# Refining a minibinder against a Neuferricin homolog

The target is a Neuferricin homolog from Cyclorrhapha.

Target sequence: MFGLLRHLFKFQFLFVVAAVLGGIYHTEIRQFLRRQTDNYLDQAGQDASIPLAFQAGDDIGTLFTPAELAKFNGEEEGRPLYLALLGSVFDVSRGIKHYGSGCSYNFFVGRDASVSFISGDFETYDPETADDVLTLKPDDLIGLAGWRDFYQKDYVYKGRVIGRFYDEKGALTTYHHKFLELLEQARDAKRQVEELRARYPGCNIEWSEERGTRVWCTTTSGDGKERSWIGYPRKLYSRGNKSFQCACVPDAELDEIDAGGKVAHGDAMLKPYDNCEPQARECFYRV

Starting minibinder: MKKEVKFDRYDPISPEKIDEFMEELRKAVEEYLKKSKNGEVIVLVEYNGIIHPIKVKKENLEEKLKYIRRIKWRYPDVYISLLIP

Backbone model:
């Protein structure tokens, strides 16, 4: 018997078995890979305070005036479709079904309408305010960076537009440096909340018209990871934020929180719910 | 007595996925408006750890869907559900 031929049959059989198992477990494999990708992207976002096209060492590409950029708005046949986001110019021609003339997102092409990525207003363009992103809330700046990462990943970077974010040499403006400073501060605040979530997991939440918002703690509330303790609902205020999120706190910390609030890491504050008994397993409130 | 119908977000941020989501949401809201005794559907929008109930009726459907679309753009990972009677 030819050992080489028998060896080739073994490899062919193993390949077929692997392909069949891959087909059978496709959903599970895809979900596992998606979770690994999401964890990597979350970690890269946390560790990467440096957006790819914002850095001083980044490729400037083509330097556009606003008037030059405006030519790439889908009105001229044969010209690609460009948009600017935070002063970065992207070729979105691959998305012509969305960005082409008469299409839902044609509003964005030929201009920097960065604020509209947050506001969702695709009808009103004012060149004085359309890219004035420092009027937005800190979490909105994180959202804008996320949109820019989408275009960097899914479309083609072309360069920079002269104006609010880049000067005539393609260097960062004072406005752009302020944006990056505030973005870093917003990311730091978000990281501090995430670190606090290891100590104070989120609550389960539901709503009804009769009772308003219900919050309660379980061993899996928050990120779904099992823990050995349940805890009690308390309000968590992030640094400089007037809104709160529900946090599950251990019994040993209730007295300090209920005595007037507890300052946690990064100036976060824990406070009781107004109409909630100190040992209540659930609390109700209305927005 | 109430059932929550969830709208999962599978993919990263993308304009076409937002459009797809909003079309699915519109269809669901229109379906339940026909079944509702008081002609109202409550859309629950959860962002920043807070649930924001939005009351939708036939006469304000377009206004409310436009408002929800703006929230979806601002908070792309927002959790949205319908409260079914």

All structures and binding outcomes described here are computed predictions, and none comes from an experiment.

## The entrance to helix 1

The first step, Ser14Asn in the binder, leaves predicted binding about the same. Ser14 sits in the loop before helix 1 and rests against the target's Phe150. Asparagine only grazes that ring, and the binder's Asp19 stops packing against the target's Tyr105, apparently at little cost. The starting design remains the template, the best design so far and the one on which the next mutation is made.

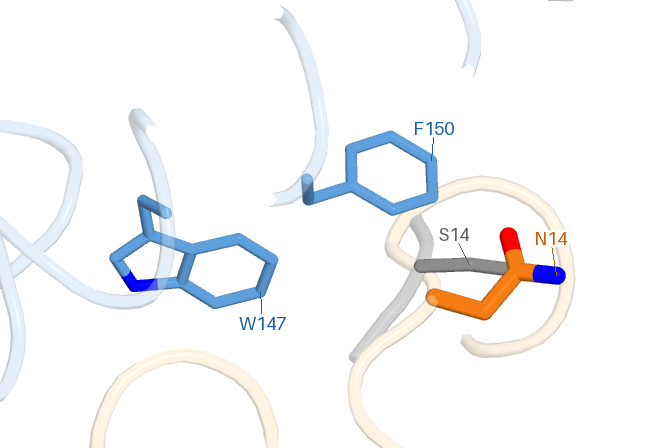
Ser14Asn, with the old binder side chain in gray, the new one in orange, and the target's Trp147 and Phe150 in blue. The close-ups each come from a single predicted structure, whose polar contacts are dashed; the discussion ignores those that don't recur across predictions.

Next door in the loop, Ile13Val makes no appreciable difference to expected affinity. Isoleucine brushes the target's Trp147 and Phe150, while the shorter valine reaches only Trp147. Contacts appear elsewhere, including a salt bridge from the binder's Glu46 to the target's Arg30, but bring no net benefit, and the template keeps isoleucine.

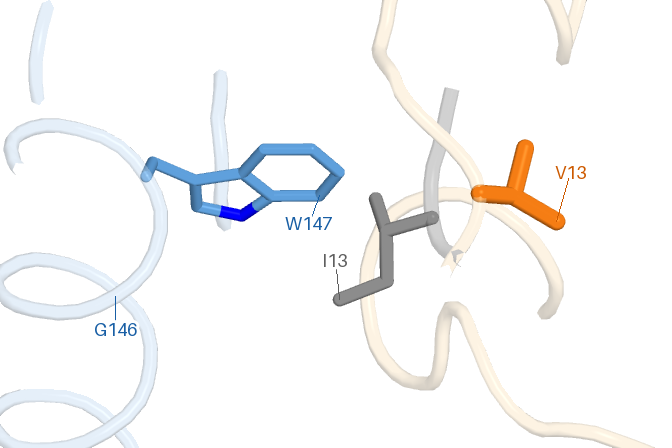
Ile13Val beside the target's Gly146 and Trp147.

With Glu16Met, in helix 1, the design is predicted to bind about as well as the template. Methionine drops the negative charge but lies against the target's His98, as glutamate does. The binder shifts on the target, loosening the packing of its Ser14 and Asp19. The charge seems dispensable in this template, but the mutation is not kept.

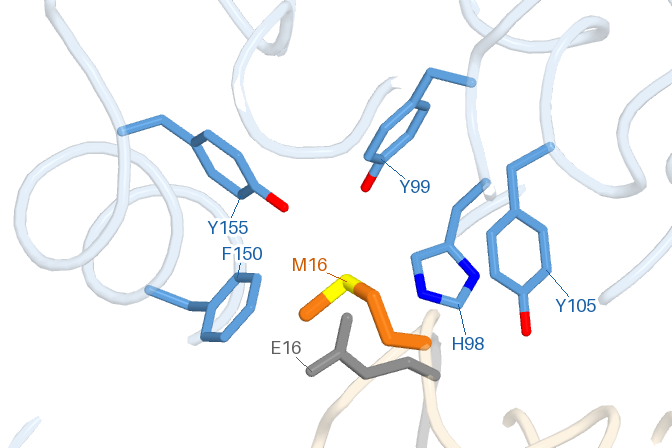
Glu16Met with the target's His98, Tyr99, Tyr105, Phe150 and Tyr155.

## Strand 2 and the target's Trp207

Leu44Met is predicted to diminish binding. Leu44, on the binder's strand 2, meets the target's Trp207 alongside the binder's Ile42, Ile51, Pro53 and Leu83. Methionine keeps this contact, but its flexible chain may fit the ring less snugly than branched leucine. The binder's Glu40 also comes close to the target's Glu209, a possible source of repulsion. The template is unchanged.

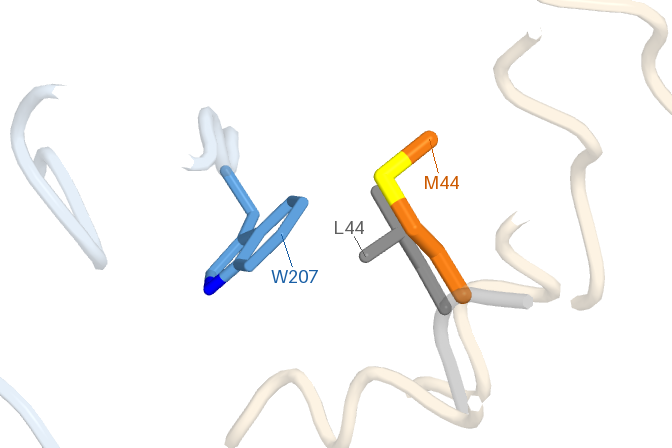
Leu44Met next to the target's Trp207.

Leu44Arg, at the same position, gives a poorer predicted binder. Arginine only skims the target's Glu206 and Trp207, and a new salt bridge from the binder's Lys2 to the target's Glu209 does not make up the difference. Together, the two replacements suggest that this patch prefers a compact, branched hydrophobic side chain, and leucine stays.

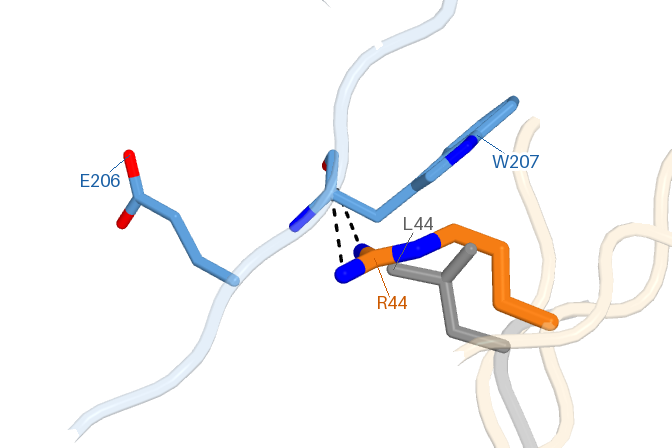
Leu44Arg with the target's Glu206 and Trp207.

## The helices and the adjoining loop

Ser14Arg has little effect on predicted binding. The long, positive side chain trades serine's contact with the target's Phe150 for a salt bridge to the target's Asp154, while the binder's Asp19 again loses its packing against the target's Tyr105. Since serine, asparagine and arginine fare alike, this loop position appears tolerant. The template retains serine.

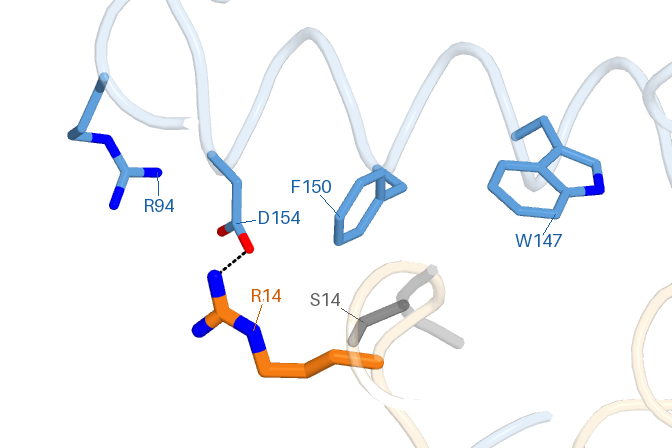
Ser14Arg among the target's Arg94, Trp147, Phe150 and Asp154.

Glu16Thr + Arg70Glu, one mutation in each helix, is expected to reduce affinity. Threonine replaces packing against the target's His98 with a hydrogen bond to it. In helix 2, Arg70 lies against the target's Gly120, whereas glutamate finds no lasting partner, and the salt bridge from the binder's Lys66 to the target's Glu123 disappears. Reversing a charge near that acidic residue could be the problem, but the step does not separate the mutations. Neither is kept.

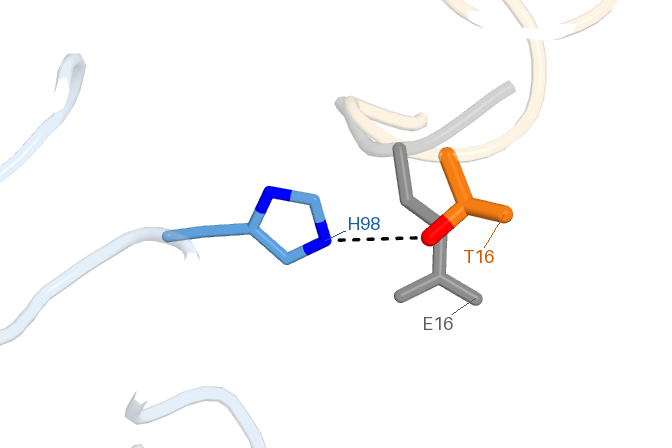
Glu16Thr beside the target's His98.

The pair Pro15Ile + Arg74Gln is predicted to bind worse than the template. Pro15, at the start of helix 1, nestles among the target's Tyr105, Trp147 and Phe150 and makes a backbone hydrogen bond to Tyr105. Isoleucine retains only the packing with Tyr105, and the binder moves. In helix 2, glutamine preserves Arg74's contact with the target's Ile118 and removes a positive charge near its Lys137, but gives up the salt bridge to its Asp140. Either set of losses could matter, and both mutations are dropped.

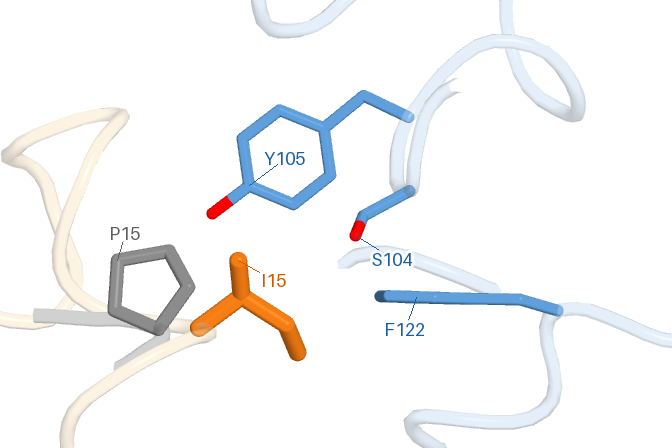
Pro15Ile with the target's Ser104, Tyr105 and Phe122, the old binder superimposed on the new pose.

Trp73Phe, in helix 2, is predicted to boost binding. Tryptophan occupies a largely aromatic site formed by the target's Tyr105, Phe108, Phe117, Gly120, Phe122 and Trp147. Phenylalanine lets go of Phe108 and Gly120, keeps the rest, and gains a backbone hydrogen bond to Trp147. The binder's Asp19 also gains packing with the target's His98 and a backbone hydrogen bond to its Tyr105. The smaller ring may let both helices settle more comfortably, even though it touches less of the site. This design becomes the template.

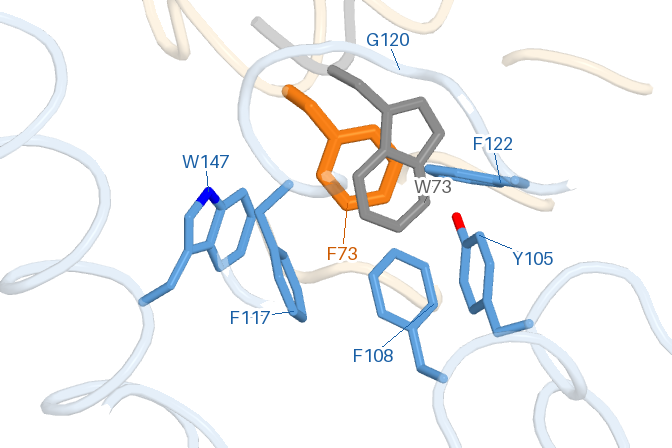
Trp73Phe amid the target's Tyr105, Phe108, Phe117, Gly120, Phe122 and Trp147.

Adding Ile13Pro + Glu23Lys is expected to enhance affinity. The contacts do little to explain why. Proline grazes the target's Trp147 just as isoleucine does, and Lys23, in helix 1, only brushes the target's Ser104 where glutamate has no stable contact. Proline might stiffen the loop, or the charge reversal might help, but neither can be credited alone. Both join Phe73 in the template.

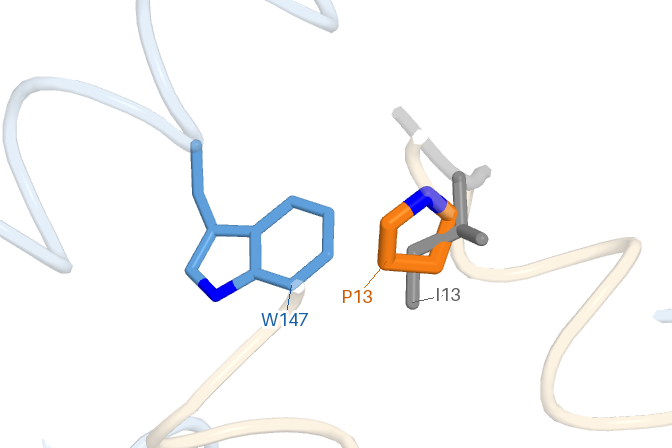
Ile13Pro near the target's Trp147.

Arg69Lys yields a poorer predicted binder than this new template. Arg69, in helix 2, leans on the target's Phe122, while lysine makes only glancing contact with that ring and the target's Tyr105. The binder's Asp19 also changes how it hydrogen bonds to Tyr105. Because the charge is conserved, arginine's longer reach or flat guanidinium group may be what suits the aromatic surface. Arginine stays.

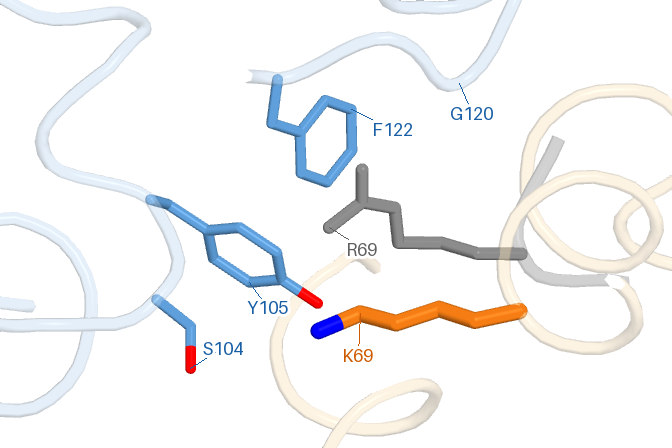
Arg69Lys with the target's Ser104, Tyr105, Gly120 and Phe122.

Pro15Tyr is predicted to diminish binding sharply. In the current template, proline fits against the target's Tyr105, Trp147, Phe150 and Tyr151. Tyrosine reaches only the target's Ser104 and Tyr105 and lacks the backbone hydrogen bond to Tyr105. The binder is displaced, losing contacts that include the hydrogen bond from its Glu16 to the target's Tyr99. As with isoleucine earlier, a larger residue seems unable to take proline's place among the rings. The mutation is discarded.

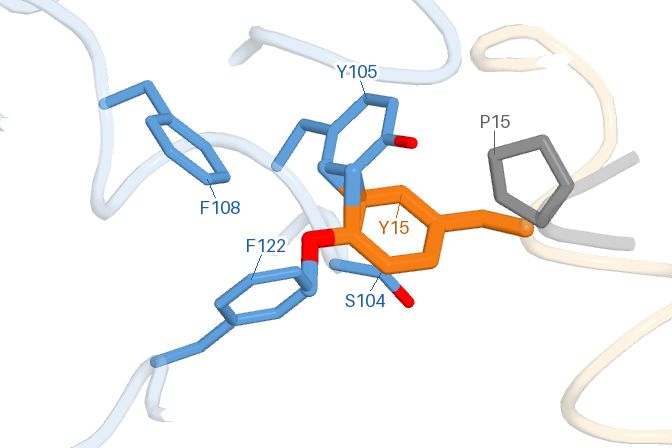
Pro15Tyr with the target's Ser104, Tyr105, Phe108 and Phe122, the old binder overlaid on the new pose.

## Around the sheet and across to the helices

Asn48Gln + Gly49Ser, in the loop after strand 2, leaves expected affinity essentially unchanged. Asn48's backbone hydrogen bond to the target's Gln245 gives way to a faint contact, and serine, like glycine, hardly reaches the target's Ile205. This loop seems to contribute little, and the template stays as it is.

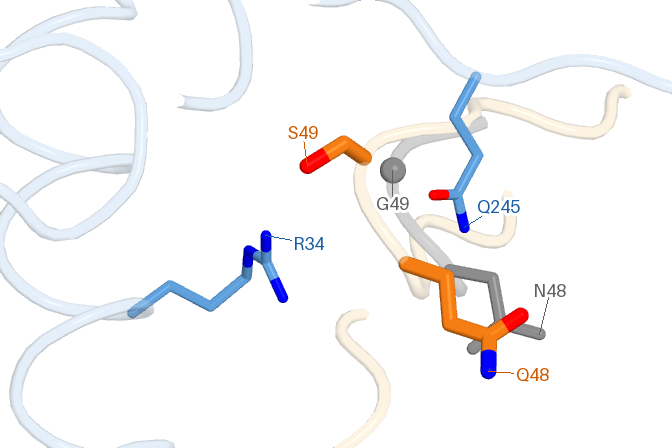
Asn48Gln + Gly49Ser with the target's Arg34 and Gln245.

With Glu4Asp + Tyr47Arg, the design is predicted to bind far worse. Glu4, on strand 1, forms a salt bridge with the target's Arg30 that the shorter aspartate does not make. On strand 2, arginine pairs with the target's Asp139, where tyrosine has no persistent contact. The binder changes position, losing the salt bridge from its Lys2 to the target's Glu209 and the backbone hydrogen bond from its Phe73 to the target's Trp147. The new charge pair may come at the expense of the wider fit, though either mutation could be responsible. Neither is carried forward.

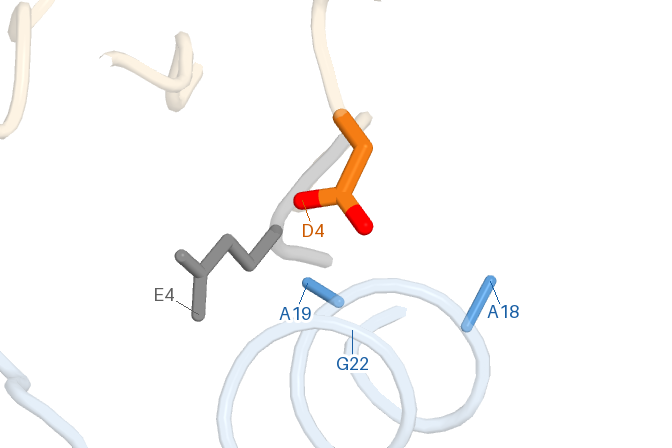
Glu4Asp with the target's Ala18, Ala19 and Gly22, the old binder superimposed on the new pose.

Arg69Lys + Tyr79Glu is expected to reduce affinity. Tyr79, on strand 4, lies against the target's Arg30 and Arg34, yet glutamate holds on to neither despite its complementary charge. Lysine does pack against the target's Phe122 this time, and the binder's Arg70 gains a hydrogen bond to the backbone of the target's Ser119. Since Arg69Lys is already unfavorable alone, the cost of losing tyrosine is uncertain. The template takes neither mutation.

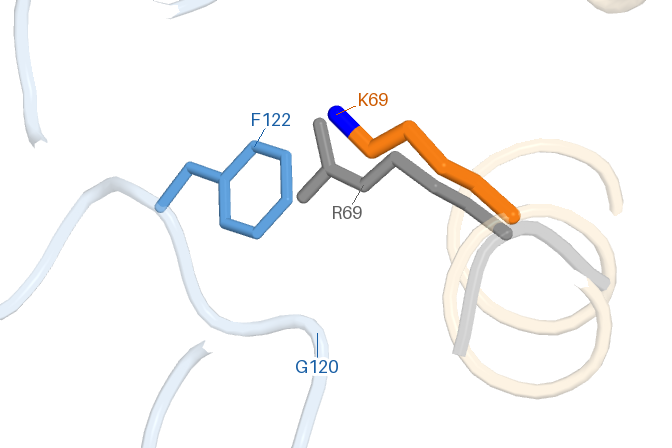
Arg69Lys beside the target's Gly120 and Phe122.

Glu16Tyr, in helix 1, makes a much poorer predicted binder. In this template, glutamate rests against the target's His98 and Tyr155 and hydrogen bonds to its Tyr99 and Tyr155. Tyrosine keeps those bonding partners and presses against the target's His98, Tyr99, Tyr105 and Phe150. However, the binder shifts, and its Asp19 loses both its hold on His98 and its backbone hydrogen bond to Tyr105. Flexible methionine is tolerated here in the starting design, so the rigid bulk of the ring is a likelier cause than the lost charge. Glutamate stays.

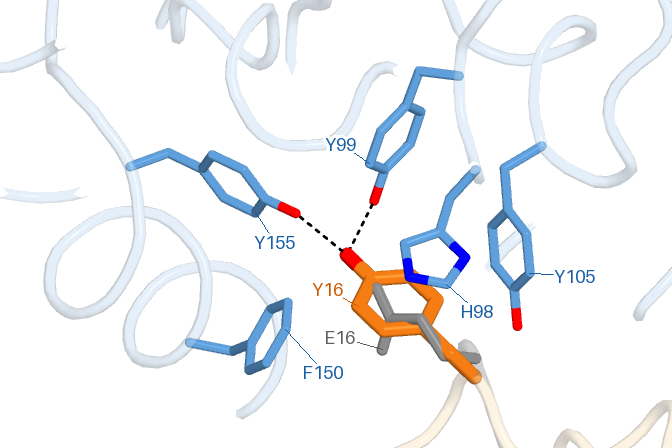
Glu16Tyr among the target's His98, Tyr99, Tyr105, Phe150 and Tyr155.

## The whole interface

The best design overall carries Ile13Pro + Glu23Lys + Trp73Phe. It is predicted to bind far better than the starting design, and its interface is modelled with confidence.

Final minibinder: MKKEVKFDRYDPPSPEKIDEFMKELRKAVEEYLKKSKNGEVIVLVEYNGIIHPIKVKKENLEEKLKYIRRIKFRYPDVYISLLIP

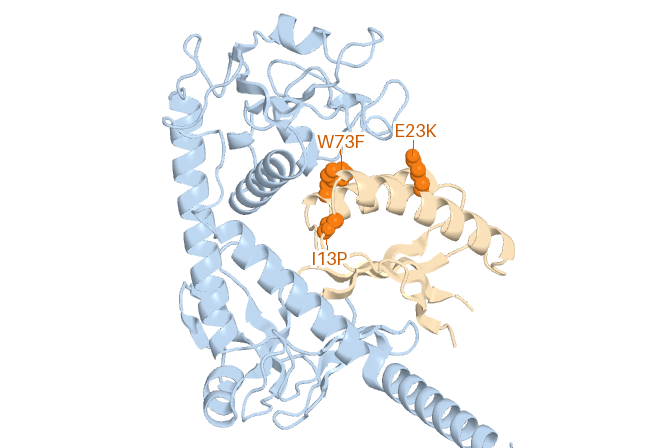
The final complex, with the target in pale blue, the binder in pale orange, and the side chains changed by Ile13Pro + Glu23Lys + Trp73Phe as orange spheres.

The predictions favor a binder that meets the aromatic surface around the target's Tyr105, Phe122 and Trp147 without excess bulk. On the binder, that means proline at 15, phenylalanine over tryptophan at 73, and arginine over lysine at 69, with Glu16 and Asp19 supplying hydrogen bonds nearby. The binder's Pro13 and Lys23 are favored as a pair. At the target's Trp207, the preference is for a hydrophobic cluster with leucine at binder position 44.

Around these patches, the favored design keeps salt bridges from its Glu4, Lys66 and Arg74 to the target's Arg30, Glu123 and Asp140, respectively, along with packing by its Arg70 and Tyr79, although no step isolates their contributions. Binder positions 14, 48 and 49 tolerate the replacements tried, without gain. The predictions argue most strongly against tyrosine at 15 or 16 and against Glu4Asp + Tyr47Arg, all of which make new contacts while disturbing established ones.